# Mutating a minibinder against proline racemase

The target was a bacterial proline racemase: MPNDNFNRLSTKFAPDRRKPGPSHSRLRSLEVIDTQAGGDVSRIVLGGIDKLEGRSVLEKMRYLERHGDGLRRLLLSEPYGDPAMSVNLVVEPSHPQAQAGYIIMEAMGYPMYSGSNTICTATTILQSGWVPMQEGRQELVLESPAGLAHITAQNRDGRVESITTQGEPAFVAARGLVVEVPLYGKVVYDVVWSGAYFALVDATAVGFKLTQEESIALTAFGDAFVRAVRAEFAEEHPELGKVGPLPFAHFMGPVEKVDKDGFQARSATYVHPGVICRSPTGTGTSARLALMYENGEITDGQWLETISPRNTRFIGTVIGAAKVGKYKAMHSHITGRAWTLAHLKMVVDLDDPMVDISDLEHLFSRSGH

The starting minibinder was: MKRYIFEFDSRQAALDAYAELYHRYRQRGYEVIHVDEGLRLIDADGRERLVRVKLKKRGDKWYLFVEV

Computed backbone of the complex, before any changes:
Amino acid sequence: MPNDNFNRLSTKFAPDRRKPGPSHSRLRSLEVIDTQAGGDVSRIVLGGIDKLEGRSVLEKMRYLERHGDGLRRLLLSEPYGDPAMSVNLVVEPSHPQAQAGYIIMEAMGYPMYSGSNTICTATTILQSGWVPMQEGRQELVLESPAGLAHITAQNRDGRVESITTQGEPAFVAARGLVVEVPLYGKVVYDVVWSGAYFALVDATAVGFKLTQEESIALTAFGDAFVRAVRAEFAEEHPELGKVGPLPFAHFMGPVEKVDKDGFQARSATYVHPGVICRSPTGTGTSARLALMYENGEITDGQWLETISPRNTRFIGTVIGAAKVGKYKAMHSHITGRAWTLAHLKMVVDLDDPMVDISDLEHLFSRSGH
Amino acid sequence: MKRYIFEFDSRQAALDAYAELYHRYRQRGYEVIHVDEGLRLIDADGRERLVRVKLKKRGDKWYLFVEV
């Protein structure tokens, strides 16, 4: 061998890897795959948690919320996680049509459904082999706390290239509103519900091309704008009631037709406080679609590709008309791609003073010690 | 009290400078609130400060007046 001294030095300093480190009964482990869709990070928990009590995914979510909330706090707090992530716990489904179930955990609680989390979870379920992958088009049914999620995957060479899933019906709540924004002046906007309230603003009218270089300016404007909108807009959802202060702005770049049935637009989503999302967001794309649908600019079967300042993308497709309370609404599908970031075996020592074991310890799978 | 006057060729350039000021205070750990008088800063102890900011056009130039 050409480098005999290198081999001797490597052997001399290499630890003995045949001896595992100490183990004791208070160590727990989680099987985790981290992903992102359009820059939205989703952590997928595939193992290490016992079967939750409950006859449905919804009931298992309620059990977790009431008696196991320590898991959410653990995985969304430093040093084990980050509050900006989403976490999806894969569970056994209850519905005979569903091939797997999942529970979504975020810093704010337990969302009943989320398009980007569904994209990431479905991708991971197929790519991990939890459900066998088929080449080409594959239909998949998952059980969310909101019920069945019907998913279409496009697969090639053992990879999921896209996931299409349904969004909540979206509706235009108000049009042509004007707010005075400190220093920035008068801003014209619309309000759309697409899973949350969005204030939609014409990006050209407020001086943005929606590029990454504008990130600081978009953030400052978004903060000032959403604060001003919140002072004047407090509408309840017609079916859900109180839904909290409006959390989002969506910057609308010009729409360009790029296909007989397809459009593109640069887009940015501001999240209060002080964040420009890495993606256009699925809900932001749905909000834009609903406004275009109301204006007669897009119709059933047509699609819009939204492009963020970071050039990440979502596609929203109009499915058809819907109704939400008194509002005319629109059904849509959201199409995106998830990317694997890491395969992790996360180790949790229940004796670690950084670990809050309340509503947590009983959840872990027990293994022979 | 310190006073600064910045000159710009456009309104958007002045607003970009204002956004940079907002960003710098956030990076220093303040909660930063846009108010009519400028930027209200809240530090970790809950103490408040006001950075006064005015935007004015004079001739074909734009000015950002900042009082810290």
């Amino acid at each position: 061998m050409p480098n005999d001294n290198f081999n001797r030095l490597s052997t001399k300093f290499a630890p003995d890897r045949r001896k595992p480190g100490p183990s004791h009964s208070r160590l727990r482990s989680l099987e985790v795959i981290d992903t992102q869709a359009g820059g939205d990070v989703s952590r997928i928990v595939l193992g290490g948690i016992d079967k939750l009590e409950g006859r449905s995914v919804l009931e298992k979510m309620r059990y977790l919320e009431r008696h196991g909330d320590g898991l959410r706090r653990l995985l969304l707090s430093e040093p084990y996680g980050d509050p900006a992530m989403s976490v999806n716990l894969v569970v056994e489904p209850s519905h005979p049509q569903a091939q797997a179930g999942y529970i979504i955990m975020e810093a704010m609680g337990y969302p009943m459904y989320s398009g980007s989390n569904t994209i990431c979870t479905a991708t991971t379920i197929l790519q991990s082999g939890w459900v066998p992958m088929q080449e080409g088009r594959q239909e998949l049914v998952l059980e969310s706390p909101a019920g069945l999620a019907h998913i279409t995957a496009q697969n090639r060479d053992g990879r999921v290239e896209s996931i299409t899933t349904q969004g909540e019906p979206a509706f235009v709540a108000a049009r042509g509103l004007v707010v005075e924004v400190p220093l920035y002046g008068k801003v014209v906007y619309d309000v759309v519900w697409s899973g949350a309230y969005f204030a939609l603003v014409d990006a050209t009218a407020v001086g943005f091309k929606l590029t990454q270089e504008e990130s600081i300016a978009l953030t400052a404007f978004g903060d000032a704008f959403v604060r001003a909108v919140r002072a004047e807009f407090a509408e309840e959802h017609p079916e859900l009631g109180k839904v909290g202060p409006l959390p989002f702005a969506h910057f609308m770049g010009p729409v360009e037709k790029v296909d007989k049935d397809g459009f593109q637009a640069r887009s940015a989503t501001y999240v209060h406080p002080g964040v420009i999302c890495r993606s256009p967001t699925g809900t932001g794309t749905s909000a834009r679609l609903a406004l275009m649908y109301e204006n007669g600019e897009i119709t059933d079967g047509q699609w819009l590709e939204t492009i963020s300042p970071r050039n990440t993308r979502f596609i929203g497709t109009v499915i058809g008309a819907a109704k939400v309370g008194k509002y005319k609404a629109m059904h849509s599908h959201i199409t995106g791609r998830a990317w694997t970031l890491a395969h992790l075996k996360m180790v949790v020592d229940l004796d670690d003073p950084m670990v809050d074991i309340s509503d947590l310890e009983h959840l872990f799978s027990r293994s022979g010690h | 009290m310190k006073r600064y006057i910045f000159e710009f060729d456009s309104r958007q350039a002045a607003l970009d400078a204002y956004a940079e000021l907002y960003h710098r205070y956030r990076q220093r750990g303040y909660e930063v609130i846009h108010v009519d008088e400028g930027l209200r800063l809240i530090d970790a102890d809950g103490r408040e400060r006001l950075v006064r900011v005015k935007l004015k056009k004079r001739g074909d130039k734009w000015y950002l007046f900042v009082e810290v």

All structures and binding effects here are computed predictions, so experiments might show something different.

## Step 1: H23N

His23, on the binder's first helix, lay against the target's Ile216 and was changed to asparagine. The predicted effect of H23N on binding was negative, and the starting design was kept. Asn23 still met Ile216, but its small amide probably covered that hydrophobic side chain less well than the ring had.

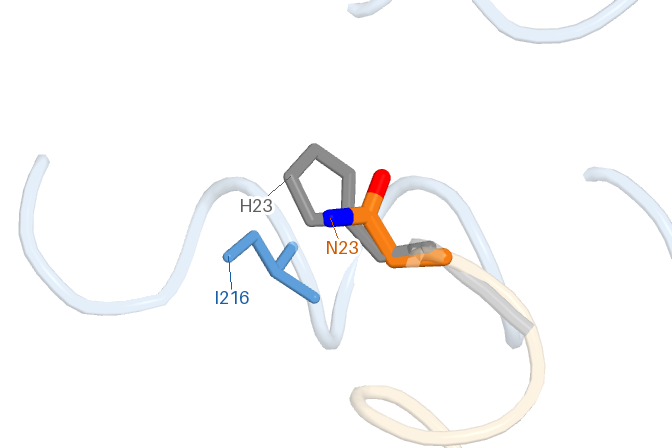
H23N beside the target's Ile216, with the old side chain in gray, the new one in orange and target residues in blue. Here and below, any dashes link polar atoms that lie close in one sampled model; a bond that most other predictions lack is treated as absent in the text.

## Step 2: Y22W/V35T

The binder's Tyr22, on the first helix, rested on the target's Thr219, Ala220 and Asp223 and hydrogen-bonded to Asp223. Val35, on the binder's second strand, only grazed the target's Pro182. Applied to the starting design, Y22W/V35T was predicted to favor binding, and this became the best design so far.

Trp22 covered the same residues without the hydrogen bond, and Thr35 stayed marginal. The binder's Arg26 also lost its packing and backbone hydrogen bond with the target's Gly274. The broader indole may have repaid these losses, although neither mutation was tested alone.

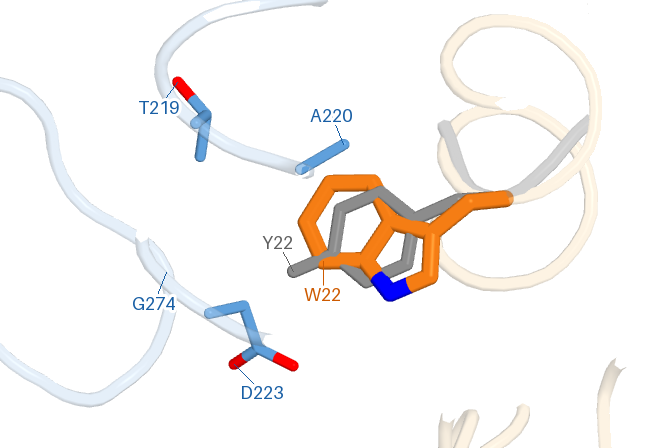
Y22W with the target's Thr219, Ala220, Asp223 and Gly274.

## Step 3: W22R/V32N

The binder's Trp22 lay across the target's Thr219, Ala220 and Asp223, while Val32, on its second strand, brushed the target's Asp223 and Arg227. W22R/V32N seemed to diminish predicted affinity sharply and was dropped.

The binder could not be placed reliably, leaving no new contacts to read. Exchanging a broad ring for a flexible, charged chain was the likelier cause, but V32N may have contributed.

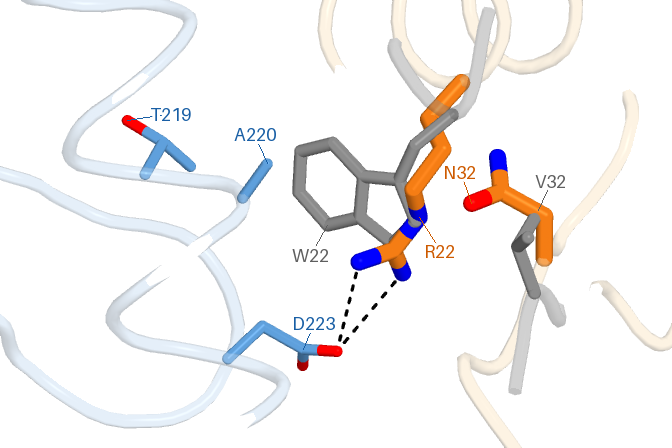
W22R/V32N with the target's Thr219, Ala220 and Asp223.

## Step 4: R26S/E31R

Arg26, on the binder's first helix, now only skimmed the target's Gly274, and Glu31, on its second strand, lightly touched the target's Arg227. The short version for R26S/E31R: worse predicted binding, so neither mutation was kept.

Ser26 made no lasting contact, and Arg31 brought a positive charge close to Arg227. Repulsion was a plausible cause, though its share could not be separated from that of shortening residue 26.

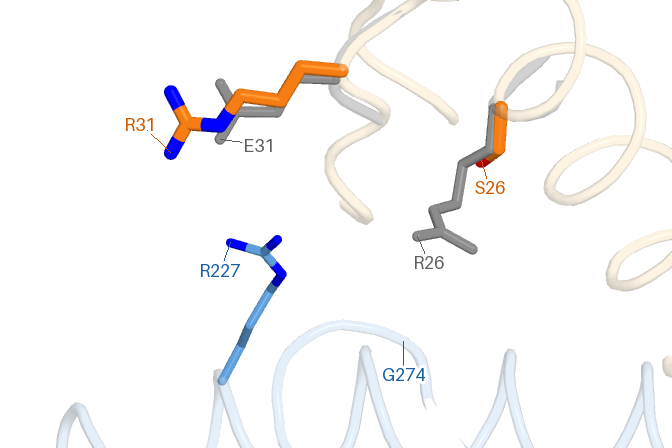
R26S/E31R with the target's Arg227 and Gly274.

## Step 5: W22I

This time the binder's Trp22, seated on the target's Thr219, Ala220 and Asp223, was changed alone. The W22I variant's modelled binding was far weaker than that of the best design so far, and tryptophan stayed.

No dependable bound arrangement emerged. Hydrophobicity alone was apparently insufficient, perhaps because a short, branched side chain cannot span this stretch of target helix as a flat ring can.

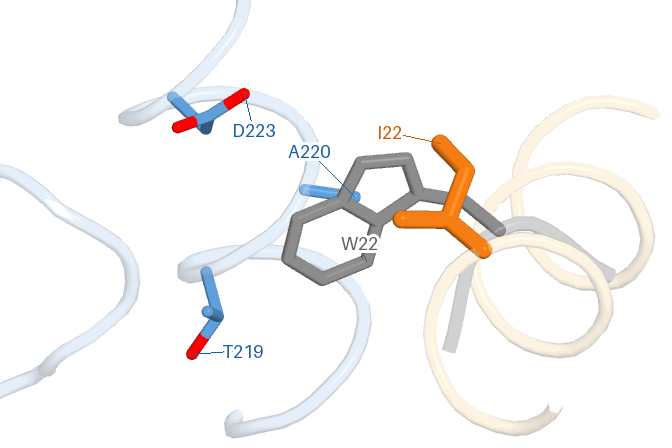
W22I with the target's Thr219, Ala220 and Asp223.

## Step 6: Q12Y/D16Y

On the binder's first helix, Gln12 leaned on the target's Gly207, and Asp16 just reached the target's Ala217. The computed effect of Q12Y/D16Y on binding was negative, and the pair was discarded.

Tyr12 kept the Gly207 contact, Tyr16 settled against Ala217, and the binder's Arg11 gained a hydrogen bond to the backbone of the target's Leu183. These seemingly useful contacts did not explain the loss.

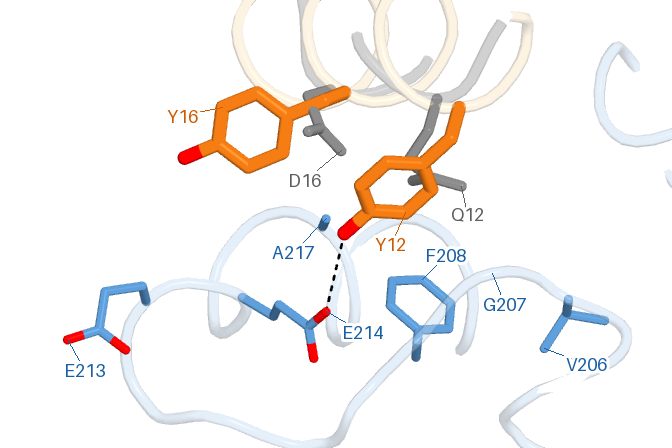
Q12Y/D16Y with the target's Gly207, Ala217 and nearby residues.

## Step 7: V53A/L55A

Val53 and Leu55, on the binder's fourth strand, both pressed against Leu183 in a target loop. Applied to the best design so far, V53A/L55A strongly disfavored binding in the prediction and was rejected.

Both alanines scarcely reached Leu183. Trimming the side chains to methyl groups probably removed much of the hydrophobic cover around that leucine.

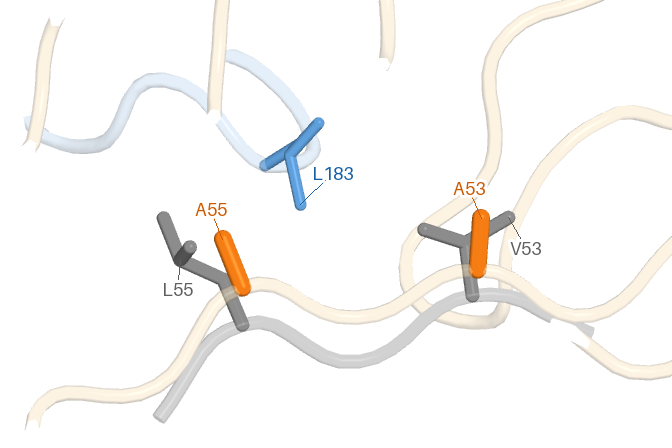
V53A/L55A with the target's Leu183.

## Step 8: L55A

The binder's Leu55, in contact with the target's Leu183, was next shortened alone. L55A seemed to diminish predicted affinity, and leucine was retained.

Ala55 made only a glancing contact with Leu183. The loss was milder than with both alanines, suggesting that the binder's Val53 and Leu55 each helped to bury this target residue.

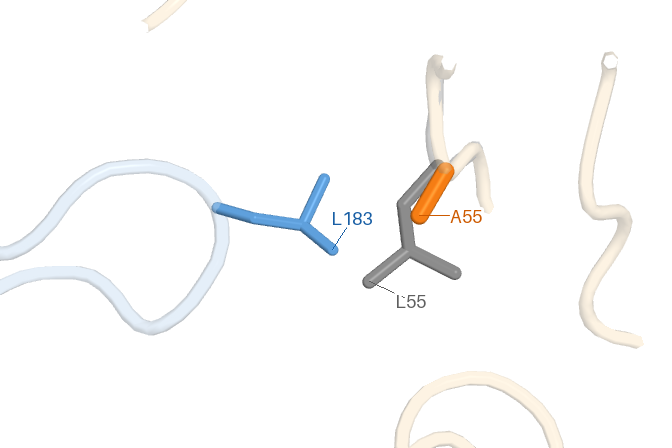
L55A with the target's Leu183.

## Step 9: H34R

His34, on the binder's second strand, nestled among the target's Pro182, Asp223 and Ala224 and hydrogen-bonded to the backbone of its Ala220. The short version for H34R: much worse predicted binding, so histidine stayed.

No trustworthy complex was obtained. Although arginine could in principle pair with Asp223, the site probably needed a compact ring that could pack and hydrogen-bond at once.

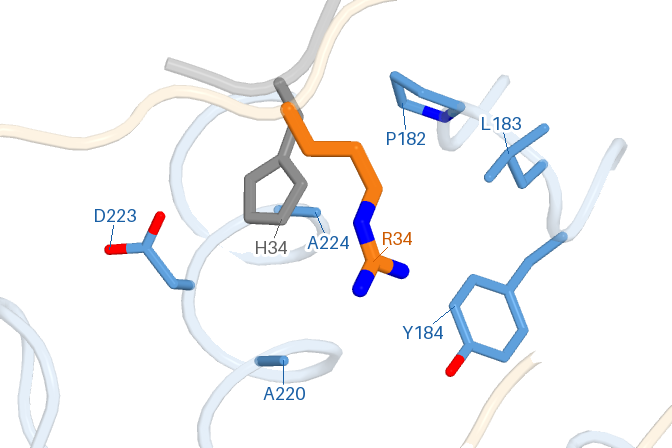
H34R with the target's Pro182, Ala220, Asp223, Ala224 and nearby residues.

## Step 10: A19G/E20R

On the binder's first helix, Ala19 sat against the target's Ile216 and Ala217, while Glu20 grazed Ile216. The A19G/E20R variant's computed binding was weaker than that of the best design so far, and it was set aside.

Gly19 only brushed the target's Tyr184, Ile216 and Ala220, Arg20 remained peripheral, and the binder's Asp16 gained contact with Ala217. Glycine removes a methyl group and tends to loosen helices, which may explain the result, though E20R could also have mattered.

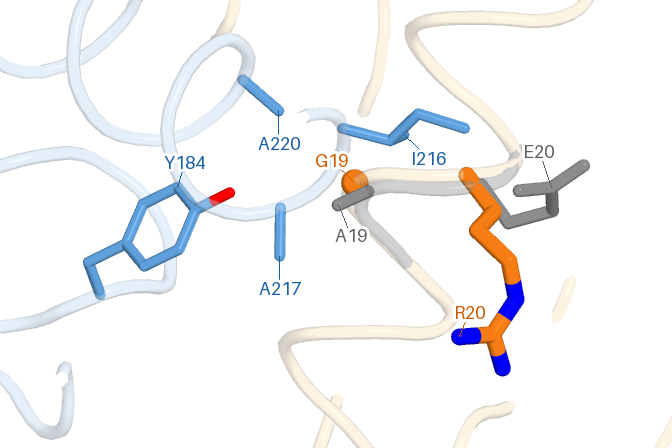
A19G/E20R with the target's Tyr184, Ile216, Ala217 and Ala220.

## Step 11: Q12N

The binder's Gln12, resting on the target's Gly207, was shortened by one methylene group. The predicted effect of Q12N on binding was about neutral, and it was not carried forward. Asn12 hardly reached Gly207, which suggested that glutamine's contact had been worth little.

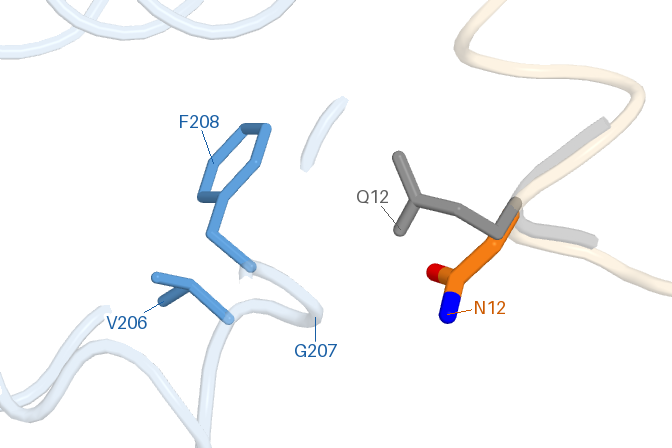
Q12N with the target's Val206, Gly207 and Phe208.

## Step 12: E20Q

The binder's Glu20, at the fringe of the target's Ile216, was exchanged for its uncharged amide. Applied to the best design so far, E20Q was roughly binding-neutral in the model, and glutamate stayed. Gln20 lay more closely against Ile216, but neither that contact nor the lost charge appeared to matter much.

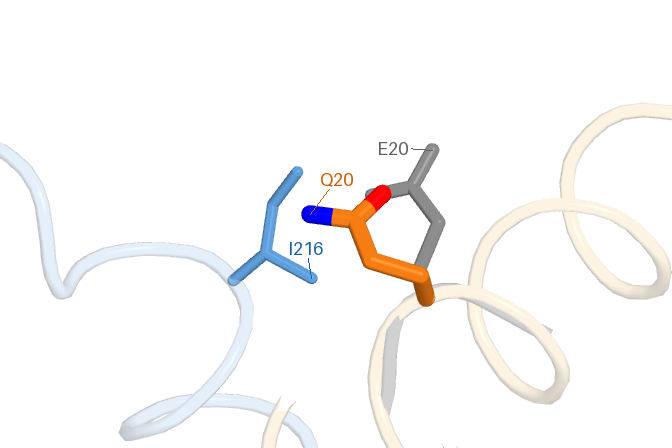
E20Q with the target's Ile216.

## Step 13: R24E/D36N

Arg24, on the binder's first helix, had no regular contact with the target, and Asp36, in a binder loop, skimmed the target's Pro182. R24E/D36N seemed to enhance predicted affinity, and both mutations joined the best design so far.

Glu24 likewise made no lasting contact, while Asn36 faintly touched the target's Pro182 and Leu183. The contacts did not account for the gain, and neither mutation could be credited alone.

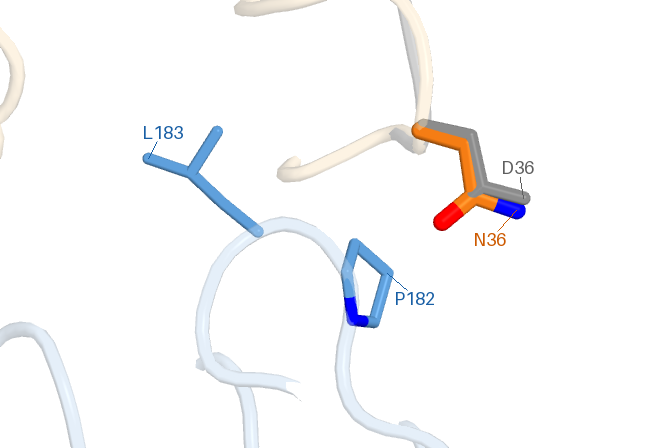
D36N with the target's Pro182 and Leu183.

## Step 14: Q12R

The binder's Gln12, still against the target's Gly207, became arginine. The short version for Q12R: better predicted binding, and the mutation was kept.

Arg12 hydrogen-bonded to the backbone of Gly207, lay against the target's Phe208 and formed a salt bridge with its Glu214. The binder's Arg11 gained a hydrogen bond to the backbone of the target's Leu183, while the binder's Ala19 lost its packing against the target's Ala217. Arginine's reach and positive charge probably made the difference, since glutamine, asparagine and tyrosine cannot form that salt bridge.

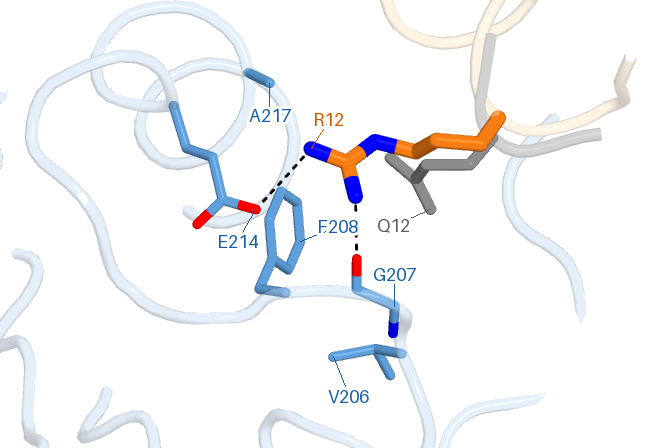
Q12R with the target's Gly207, Phe208, Glu214 and nearby residues.

## The resulting design and what the target wants

The best design overall carried Q12R/Y22W/R24E/V35T/D36N and was predicted to bind far better than the start, with a confidently modelled interface.

Its sequence was: MKRYIFEFDSRRAALDAYAELWHEYRQRGYEVIHTNEGLRLIDADGRERLVRVKLKKRGDKWYLFVEV

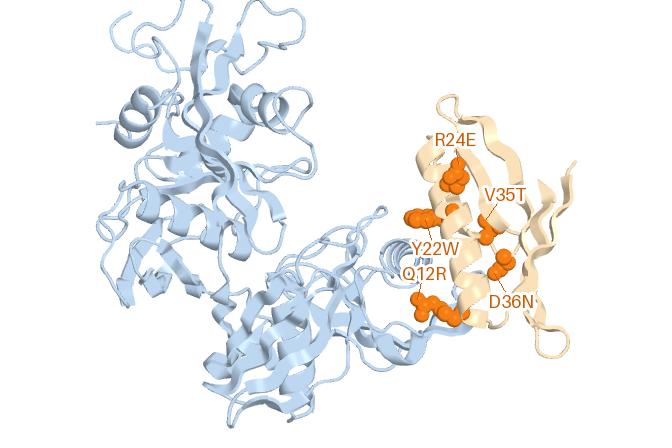
The whole final complex, with the target in pale blue, the binder in pale orange and side chains that differ from the start as orange spheres.

The predictions favored hydrophobic cover for the target's Leu183 and Tyr184. The binder's Leu15 and Tyr18 lay against both and its Arg11 bonded to their backbone, although these positions were never varied. Binder positions 53 and 55 did better with valine and leucine than with alanine.

Along the target helix from Ile216 to Ala224, the favored binder had a large aromatic ring at 22, histidines at 23 and 34, and alanine at 19. In the final model, its His34 also hydrogen-bonded to the target's Asp223. At binder position 12, a long, positive side chain reaching the target's Glu214 was preferred.

The predictions argued against losing the ring at binder position 22, placing arginine at 34 or trimming the side chains around the target's Leu183. Less certainly, because these came in paired mutations, they also disfavored glycine at 19, tyrosines at 12 and 16, and a positive charge at 31 beside the target's Arg227.